Side-chain fit in a minibinder for a Nocardiaceae monooxygenase

A lone phenylalanine stands out in the site considered here, set in a helical stretch that leads through an alanine-rich loop to a strand. The target is an antibiotic biosynthesis monooxygenase from Nocardiaceae, possibly a single domain of it, and the binder is a helical miniprotein of 94 residues.

Target sequence: MIAVIAELTIQEGKGADFESVFADLAAQIALHEPGNKQYQLVRSKAEPTSYRIFELYDDAAALELHGKSEHFRAAGQRLAPLLAAAPKIDYFEAV

Starting binder sequence: SPRLDDFRRMRRAGDNRTAFGYAATNLAAGMLPREEAEELYREAMEAARRVKAAAEASGAPRNAEGLTLADINHHLRFIPDAFRQYLEARREMQ

Computed backbone of the complex, before any changes:
């Protein structure tokens, strides 16, 4: 099982727009990605423009399907104008 | 290449802030085939350098889309950082 932690920094005042993009994306993942086991958005209490997404995938094929999906591509287009910094993506093996 | 087509469309529309963020996001995700990632990186860096050169030549505190020189330099750092993350992700998945 593969874990991913994505760190996103959102422009001041754009948090609600970002959370809406995430909700739509998460709904599409639930419908189309049986190999995704978790897709949870969290917002920093200390720094409200700082978010993390906690992700779990069955294997590399499930992660590849996620990355190639049309719903992920479409979310990326909506996300791009909301970012204040390049995302930071870390990969883990679940134990 | 859908991601490269999206980037080029945003550039043609004059929306460089969105284009550079989009490029960095897709590179950092680590999912693109190597050839596409390299092309997106190259085009994004060339575009960011051109935007910087135009801002320096104009001397204005903001360019036509409202970007400062600091904003432009931010992208010039973050696009290479996103590509480094791409390369690391590809090695870890092999």
């Amino acid at each position: 099982m593969i874990a991913v932690i994505a760190e996103l920094t959102i422009q001041e005042g754009k948090g609600a727009d970002f959370e809406s993009v995430f909700a739509d994306l998460a709904a599409q993942i639930a419908l189309h990605e049986p190999g995704n086991k978790q897709y949870q958005l969290v917002r920093s209490k200390a720094e409200p423009t700082s978010y993390r997404i906690f992700e779990l995938y069955d294997d590399a094929a499930a992660l590849e399907l996620h990355g190639k999906s049309e719903h992920f591509r479409a979310a990326g287009q909506r996300l791009a104008p909301l970012l204040a910094a390049a995302p930071k993506i870390d990969y883990f093996e679940a134990v | 290449s859908p991601r490269l087509d999206d980037f080029r469309r945003m550039r043609r529309a004059g929306d460089n802030r969105t284009a550079f963020g989009y490029a960095a996001t897709n590179l950092a995700a680590g999912m693109l085939p190597r050839e596409e990632a390299e092309e997106l990186y190259r085009e994004a860096m060339e575009a960011a350098r051109r935007v910087k050169a135009a801002a320096e030549a104009s001397g204005a505190p903001r360019n036509a889309e409202g970007l400062t020189l600091a904003d432009i330099n931010h992208h010039l750092r973050f696009i290479p950082d996103a590509f480094r993350q791409y390369l690391e992700a590809r090695r870890e998945m092999q």

None of these binders has been made or assayed, so all structures and outcomes are computed. Each candidate is compared with the reference, the best design up to that point, and mutations always refer to the binder. The first reference is the starting design, which cannot be placed reliably on the target.

According to the prediction, H74M leaves the binder no better or worse at holding the target. This helix 4 mutation replaces a polar ring with a flexible, nonpolar chain, but neither version has a dependable pose from which to read contacts. The reference is unchanged.

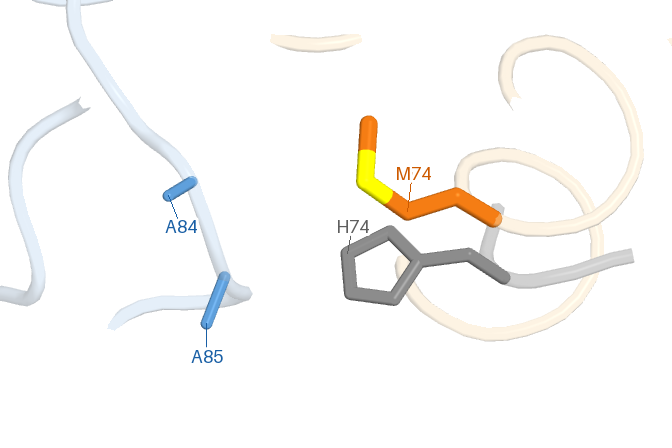
H74M near target Ala84 and Ala85, with the old side chain gray, the new one orange and target residues blue. In every panel, a dashed line is a polar contact in that particular model; the description keeps to bonds found in a majority of the models.

With R3D+R9I+F78H included, the binder is expected to underperform the reference. Helix 1 loses two positive charges and gains a negative one, while helix 4 trades a hydrophobic ring for a more polar one. The placement remains uncertain, so contacts cannot explain the loss, and the set is dropped.

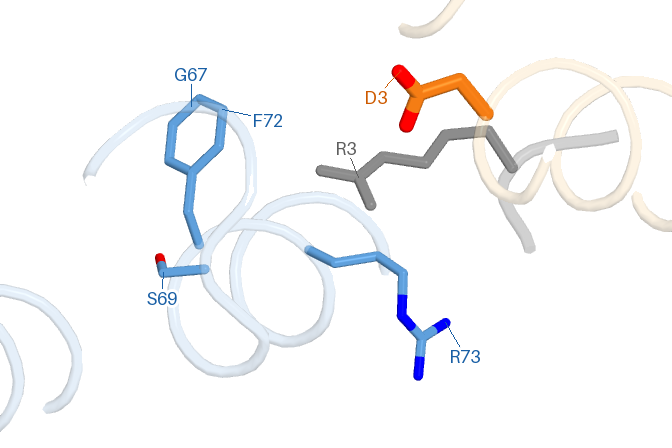
R3D with target Gly67, Ser69, Phe72 and Arg73.

Following T25F+H74M+A89I, the modelled complex is far more stable, and this candidate becomes the reference. A defined pose appears, with Phe25 on helix 2 lying against target Phe72, Gly76 and Leu79. On helix 4, the binder's Ile89 meets the target's Ile89 and Tyr91, while Met74 grazes target Ala84. Nonpolar contact with both helix and strand plausibly settles the binder. Since H74M alone changes little, one or both of its partners seem necessary, although their shares are unknown.

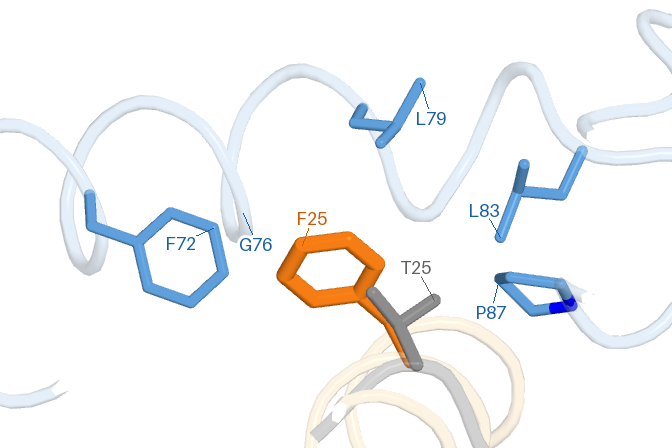
T25F with target Phe72, Gly76 and Leu79.

By the prediction, H75Y makes the binder far better at holding the target, and it is carried forward. His75, on helix 4, has no lasting contact, and the tyrosine only brushes target Gln11. The longer side chain may help in reaching this loop, but so light a touch does not explain so large a gain.

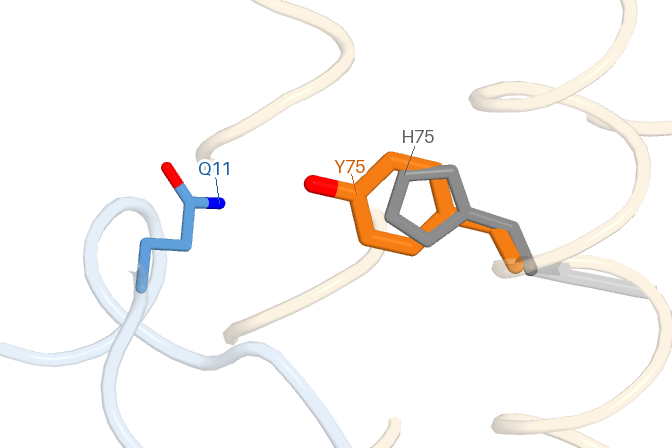
H75Y with target Gln11.

A binder carrying T18S is expected to track the reference closely. Thr18 on helix 2 rests against target Pro81, whereas serine only skims Ala80 and Pro81. The missing methyl group apparently contributes little, and threonine stays.

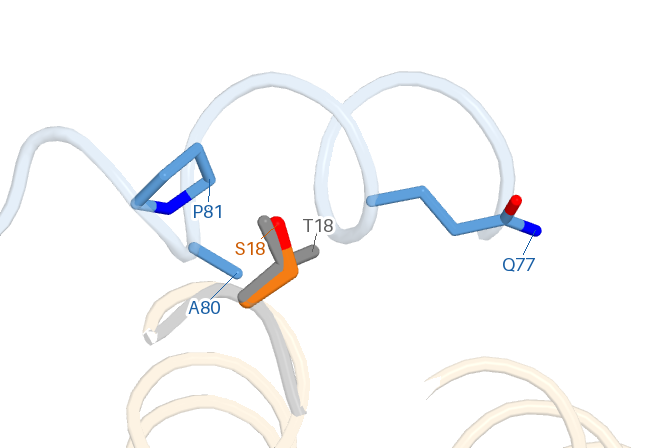
T18S with target Gln77, Ala80 and Pro81.

After M93Q, the computed complex is about equally stable. Met93, at the end of helix 4, leans on target Tyr91, while glutamine finds no regular partner. This contact seems dispensable, perhaps because binder Ile89 also covers that ring. The mutation is not retained.

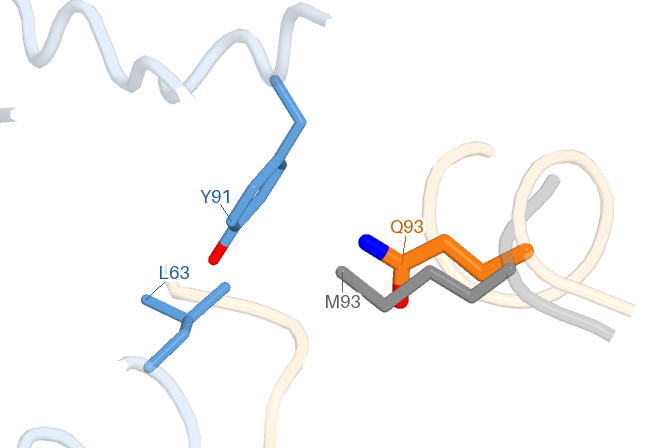
M93Q with target Leu63 and Tyr91.

F25I is predicted to improve the binder's hold and enters the reference. Isoleucine gives up target Phe72, keeps Gly76 and Leu79, and adds Ala80 and Leu83. Elsewhere, binder Tyr75 gains a hydrogen bond to target Gln11, while binder Tyr22 and Phe78 lose touch with target Ala80 and Ala86, respectively. A compact, branched side chain seems to suit this aliphatic patch better than a ring.

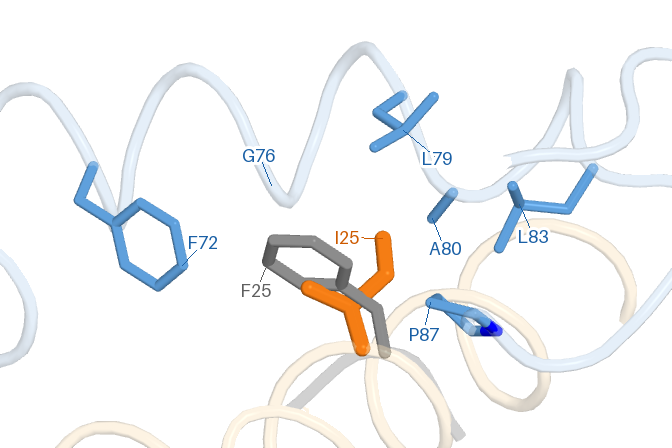
F25I with target Phe72, Gly76, Leu79, Ala80 and Leu83.

As long as R17V+G21E is included, the binder is expected to fall far short of the reference. On helix 2, valine loses the arginine's contact with target Pro81, and glutamate presses on target Ala80 and Leu83, which glycine scarcely reaches. Contacts form with target Gly67, Phe72 and Arg73, but helix 4 loses others with Ala84, Gln11 and Leu83. A carboxylate forced against nonpolar residues may tilt the binder, though neither mutation is isolated. Both are discarded.

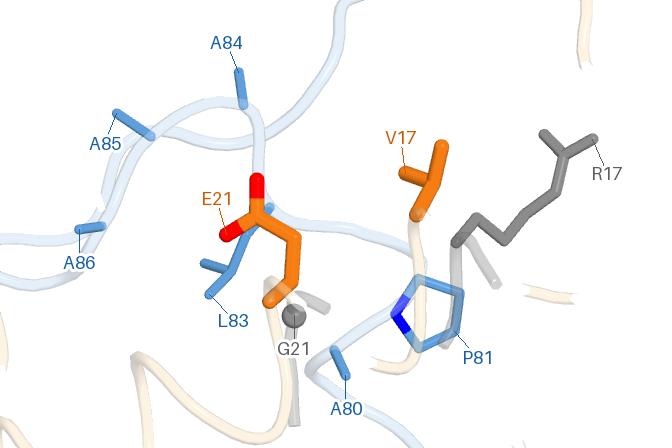
R17V+G21E with target Ala80, Pro81 and Leu83.

Following T18W+Q85R+M93I, the predicted complex is far less stable, and the reference stands. Trp18 keeps target Pro81 and adds a hydrogen bond to the backbone of Gln77. On helix 4, Gln85 bonds to the backbone of target Pro87 and Ile89 and lies against Lys88; arginine keeps only the Ile89 bond and adds a salt bridge to Asp90. Ile93 leaves target Tyr91, and binder Arg17 and Tyr75 lose their links to Pro81 and Gln11. The added bulk may disturb the fit, but the contacts single out no cause.

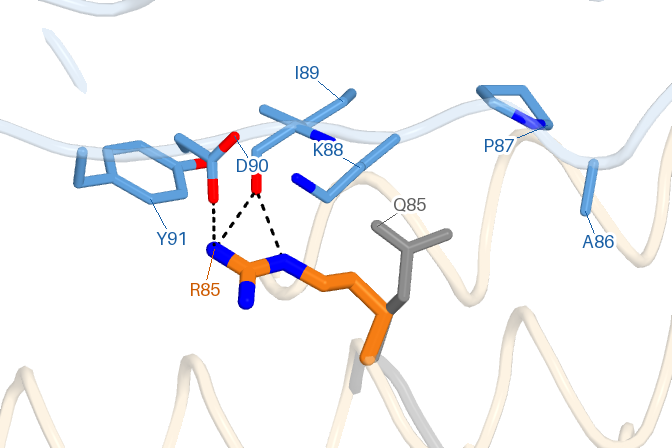
Q85R with target Pro87, Lys88, Ile89 and Asp90.

According to the prediction, M74I makes the binder worse at holding the target, so methionine stays. In the reference, Met74 sits against target Ala84, whereas isoleucine hardly reaches it, and the bond from binder Tyr75 to target Gln11 disappears. A longer, unbranched chain probably follows this loop more easily.

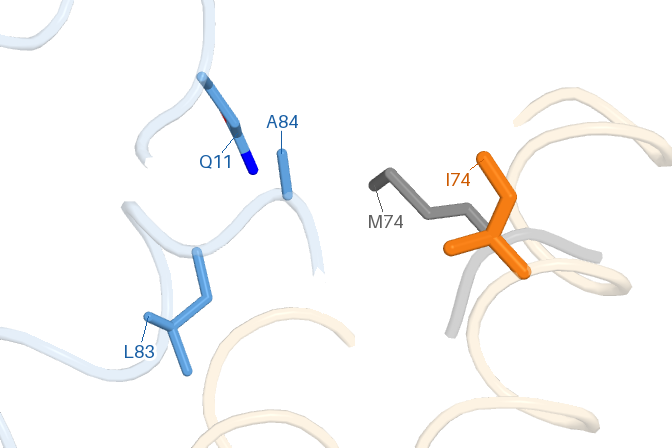
M74I with target Gln11, Leu83 and Ala84.

With Q85D, the binder is expected to perform much like the reference, which is kept. The shorter aspartate loses the glutamine's hydrogen bonds to the target backbone and only grazes Pro87 and Lys88, while binder Phe78 regains target Ala86. Those bonds may be worth little on balance, as is common where water can take their place.

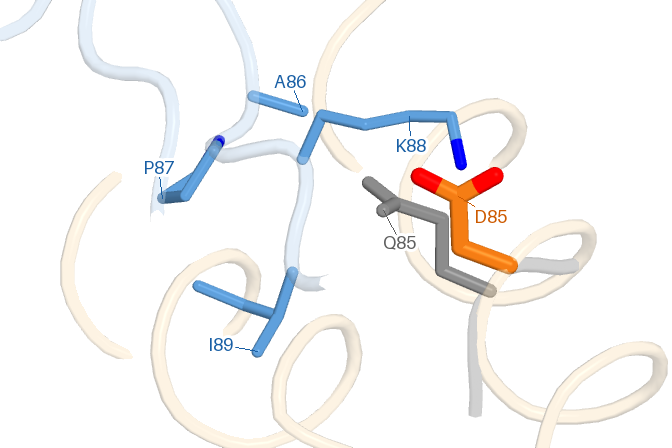
Q85D with target Pro87, Lys88 and Ile89.

After I25F+Q85V, the modelled complex is far less stable, and the pair is rejected. Phe25 returns to target Phe72 at the expense of Ala80 and Leu83. Val85 cannot make the glutamine's hydrogen bonds and merely brushes target Pro87 and Ile89, and binder Tyr75 loses its bond to Gln11. Reversing F25I probably explains part of the loss. Valine, which is poorly suited to helices, may add a cost beyond the missing bonds, since the aspartate variant manages without them.

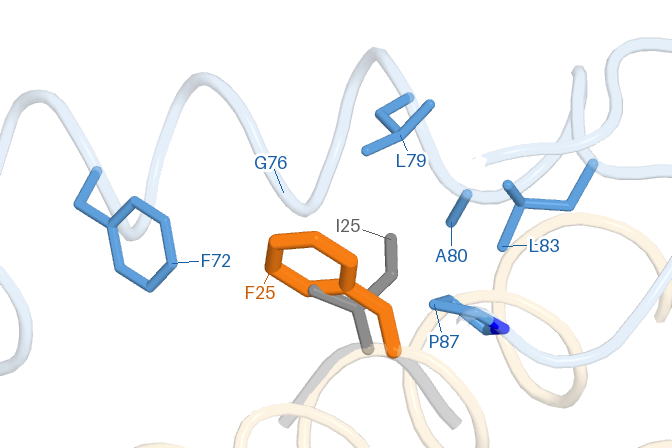
I25F with target Phe72, Gly76, Leu79, Ala80 and Leu83.

D6W+R17V+Y22Q is predicted to leave the binder far worse at holding the target and is not adopted. On helix 1, Asp6 forms a salt bridge with target Arg73, which tryptophan replaces with packing against Arg73 and Gln77. Val17 still touches target Pro81. On helix 2, Tyr22 covers target Gly76 and Gln77, whereas glutamine keeps Gly76 and bonds to the Arg73 backbone. Binder Arg3 and Met10 lose contact with this target helix, although new contacts appear elsewhere. Loss of the charge pair, the aromatic cover or both could be responsible.

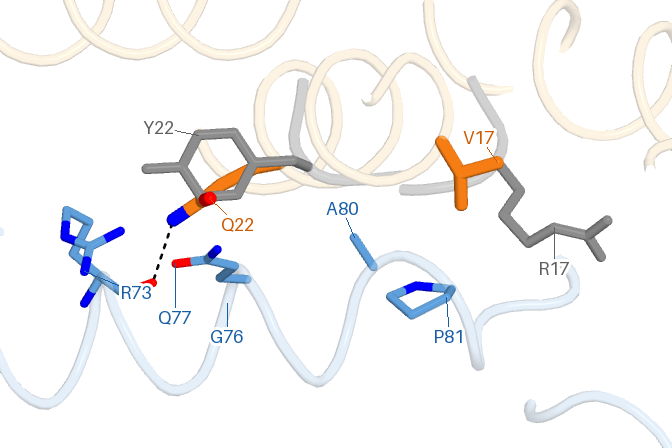
R17V+Y22Q with target Arg73, Gly76, Gln77 and Pro81.

A binder that includes R3K is expected to stay level with the reference. On helix 1, lysine preserves the arginine's hydrogen bond to the backbone of target Gly67 and its packing against Arg73. The close approach of like charges disappears without evident benefit, suggesting that it costs little. Arginine remains.

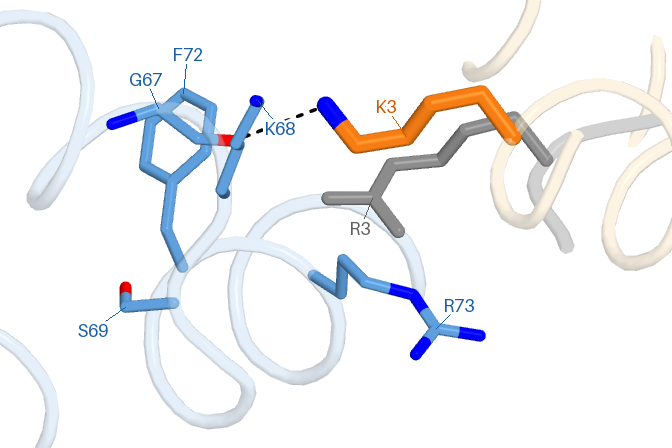
R3K with target Gly67 and Arg73.

Following A29Q+F78M, the computed complex is more stable, and both mutations join the reference. Gln29 on helix 2 keeps the alanine's backbone hydrogen bond to target Tyr91 and also reaches Phe72, which binder Ile25 does not. Met78 on helix 4 retains target Leu83, Ala84 and Ala85 and extends to Ala86, perhaps because it can bend along the loop. Either addition could underlie the gain, which comes despite the loss of the bond from binder Tyr75 to target Gln11.

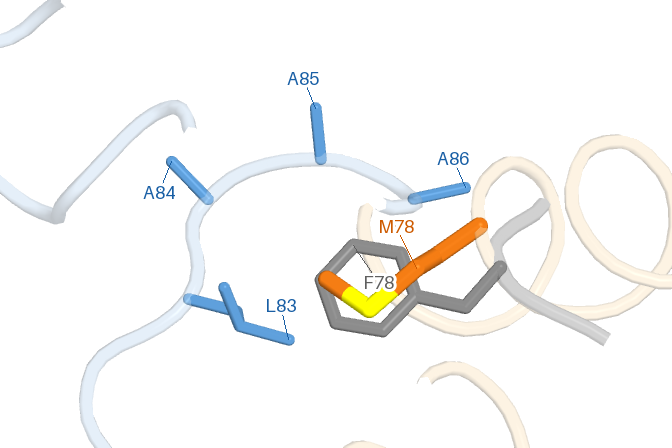
F78M with target Leu83, Ala84, Ala85 and Ala86.

In the prediction, A24Y+I25W greatly weakens the binder's hold, and the reference is retained. Ala24 on helix 2 only skims target Pro87, whereas tyrosine spreads over the adjoining loop and bonds to the Leu83 backbone. Trp25 loses target Ala80 but adds Leu8, Phe72 and Pro87. Helix 1 gains hydrogen bonds to target Gln77, yet binder Met74 leaves Ala84 and Met78 leaves Leu83 and Ala86. The large rings may crowd helix 4 away from the loop.

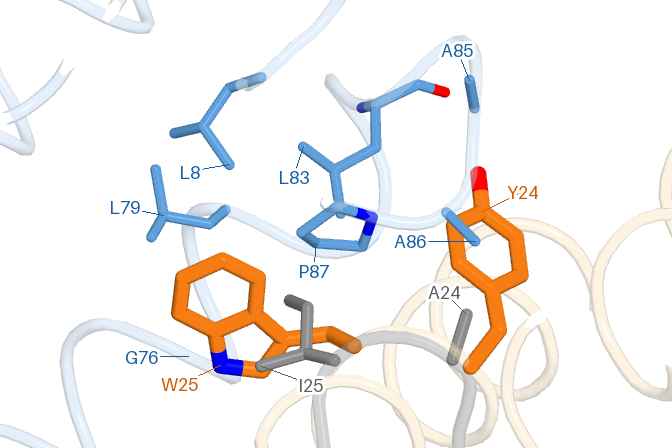
A24Y+I25W with target Leu8, Leu79, Leu83, Ala86 and Pro87.

With A28G+Q29R present, the binder is expected to match the reference closely. On helix 2, Gly28 gives up the alanine's packing against target Pro87 and lightly touches target Ile89. Arg29 keeps the Phe72 contact and the backbone bond to Tyr91, presumably because its aliphatic stem can stand in for glutamine's. Neither mutation is kept.

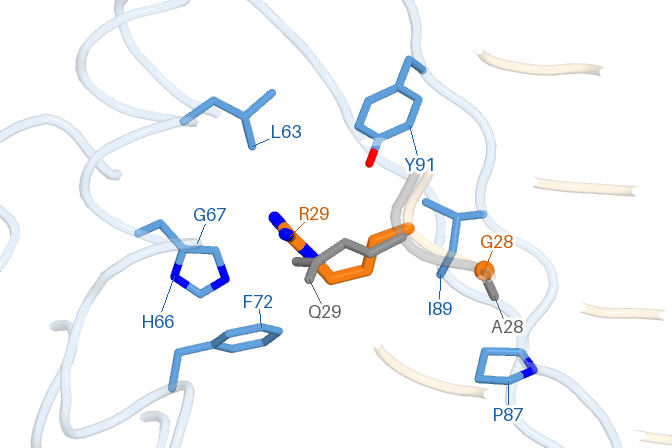
A28G+Q29R with target Phe72, Pro87, Ile89 and Tyr91.

After Q29M, the predicted complex is about as stable as before, and glutamine stays. Methionine likewise rests on target Phe72 and bonds through its backbone to Tyr91, suggesting that the chemistry of the side-chain tip matters little here.

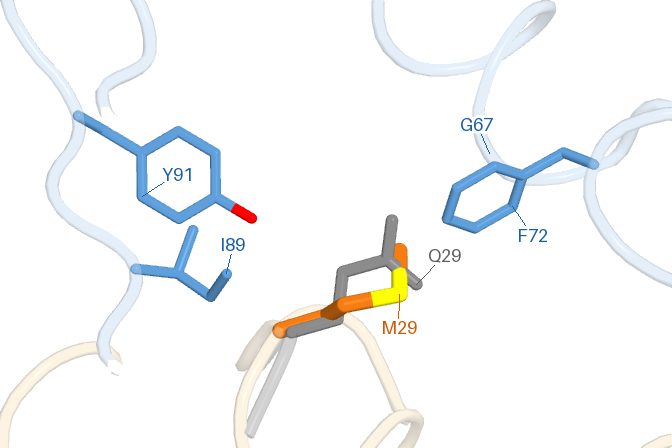
Q29M with target Gly67, Phe72, Ile89 and Tyr91.

The best design of the series carries T25I+A29Q+H74M+H75Y+F78M+A89I. It is predicted to bind far better than the starting design, through a confidently modelled interface.

Final binder sequence: SPRLDDFRRMRRAGDNRTAFGYAAINLAQGMLPREEAEELYREAMEAARRVKAAAEASGAPRNAEGLTLADINMYLRMIPDAFRQYLEIRREMQ

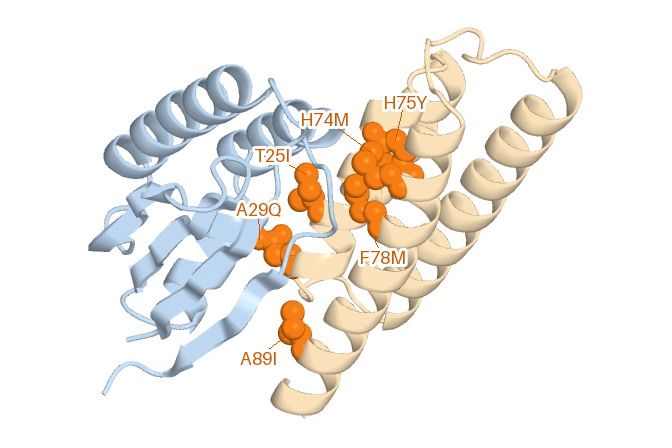
The final complex, with the target pale blue, the binder pale orange and side chains that differ from the start as orange spheres.

The predictions favor a binder that lays medium-sized nonpolar side chains across the target's helix, loop and strand. Position 25 does best with isoleucine, against target Gly76, Leu79, Ala80 and Leu83. Methionines at 74 and 78 follow the alanine-rich loop, isoleucine at 89 meets target Tyr91, and a long side chain at 29 reaches target Phe72, although the gains at 29, 78 and 89 are seen only in combinations. Tyrosine at 75 is strongly favored over histidine, for reasons the contacts leave open.

Around this core, the predictions support keeping binder Asp6 opposite target Arg73, Tyr22 over target Gly76, and small residues at 21 and 24, again on evidence from combined mutations. Binder positions 3, 18, 85 and 93 each tolerate a modest polar substitution. The predictions disfavor isoleucine at 74, and also the combinations that put large rings at 24 and 25, a charge at 21, or arginine or valine at 85. Extra contacts made by bulky side chains offer no predicted advantage when the binder loses its seat on the target's loop.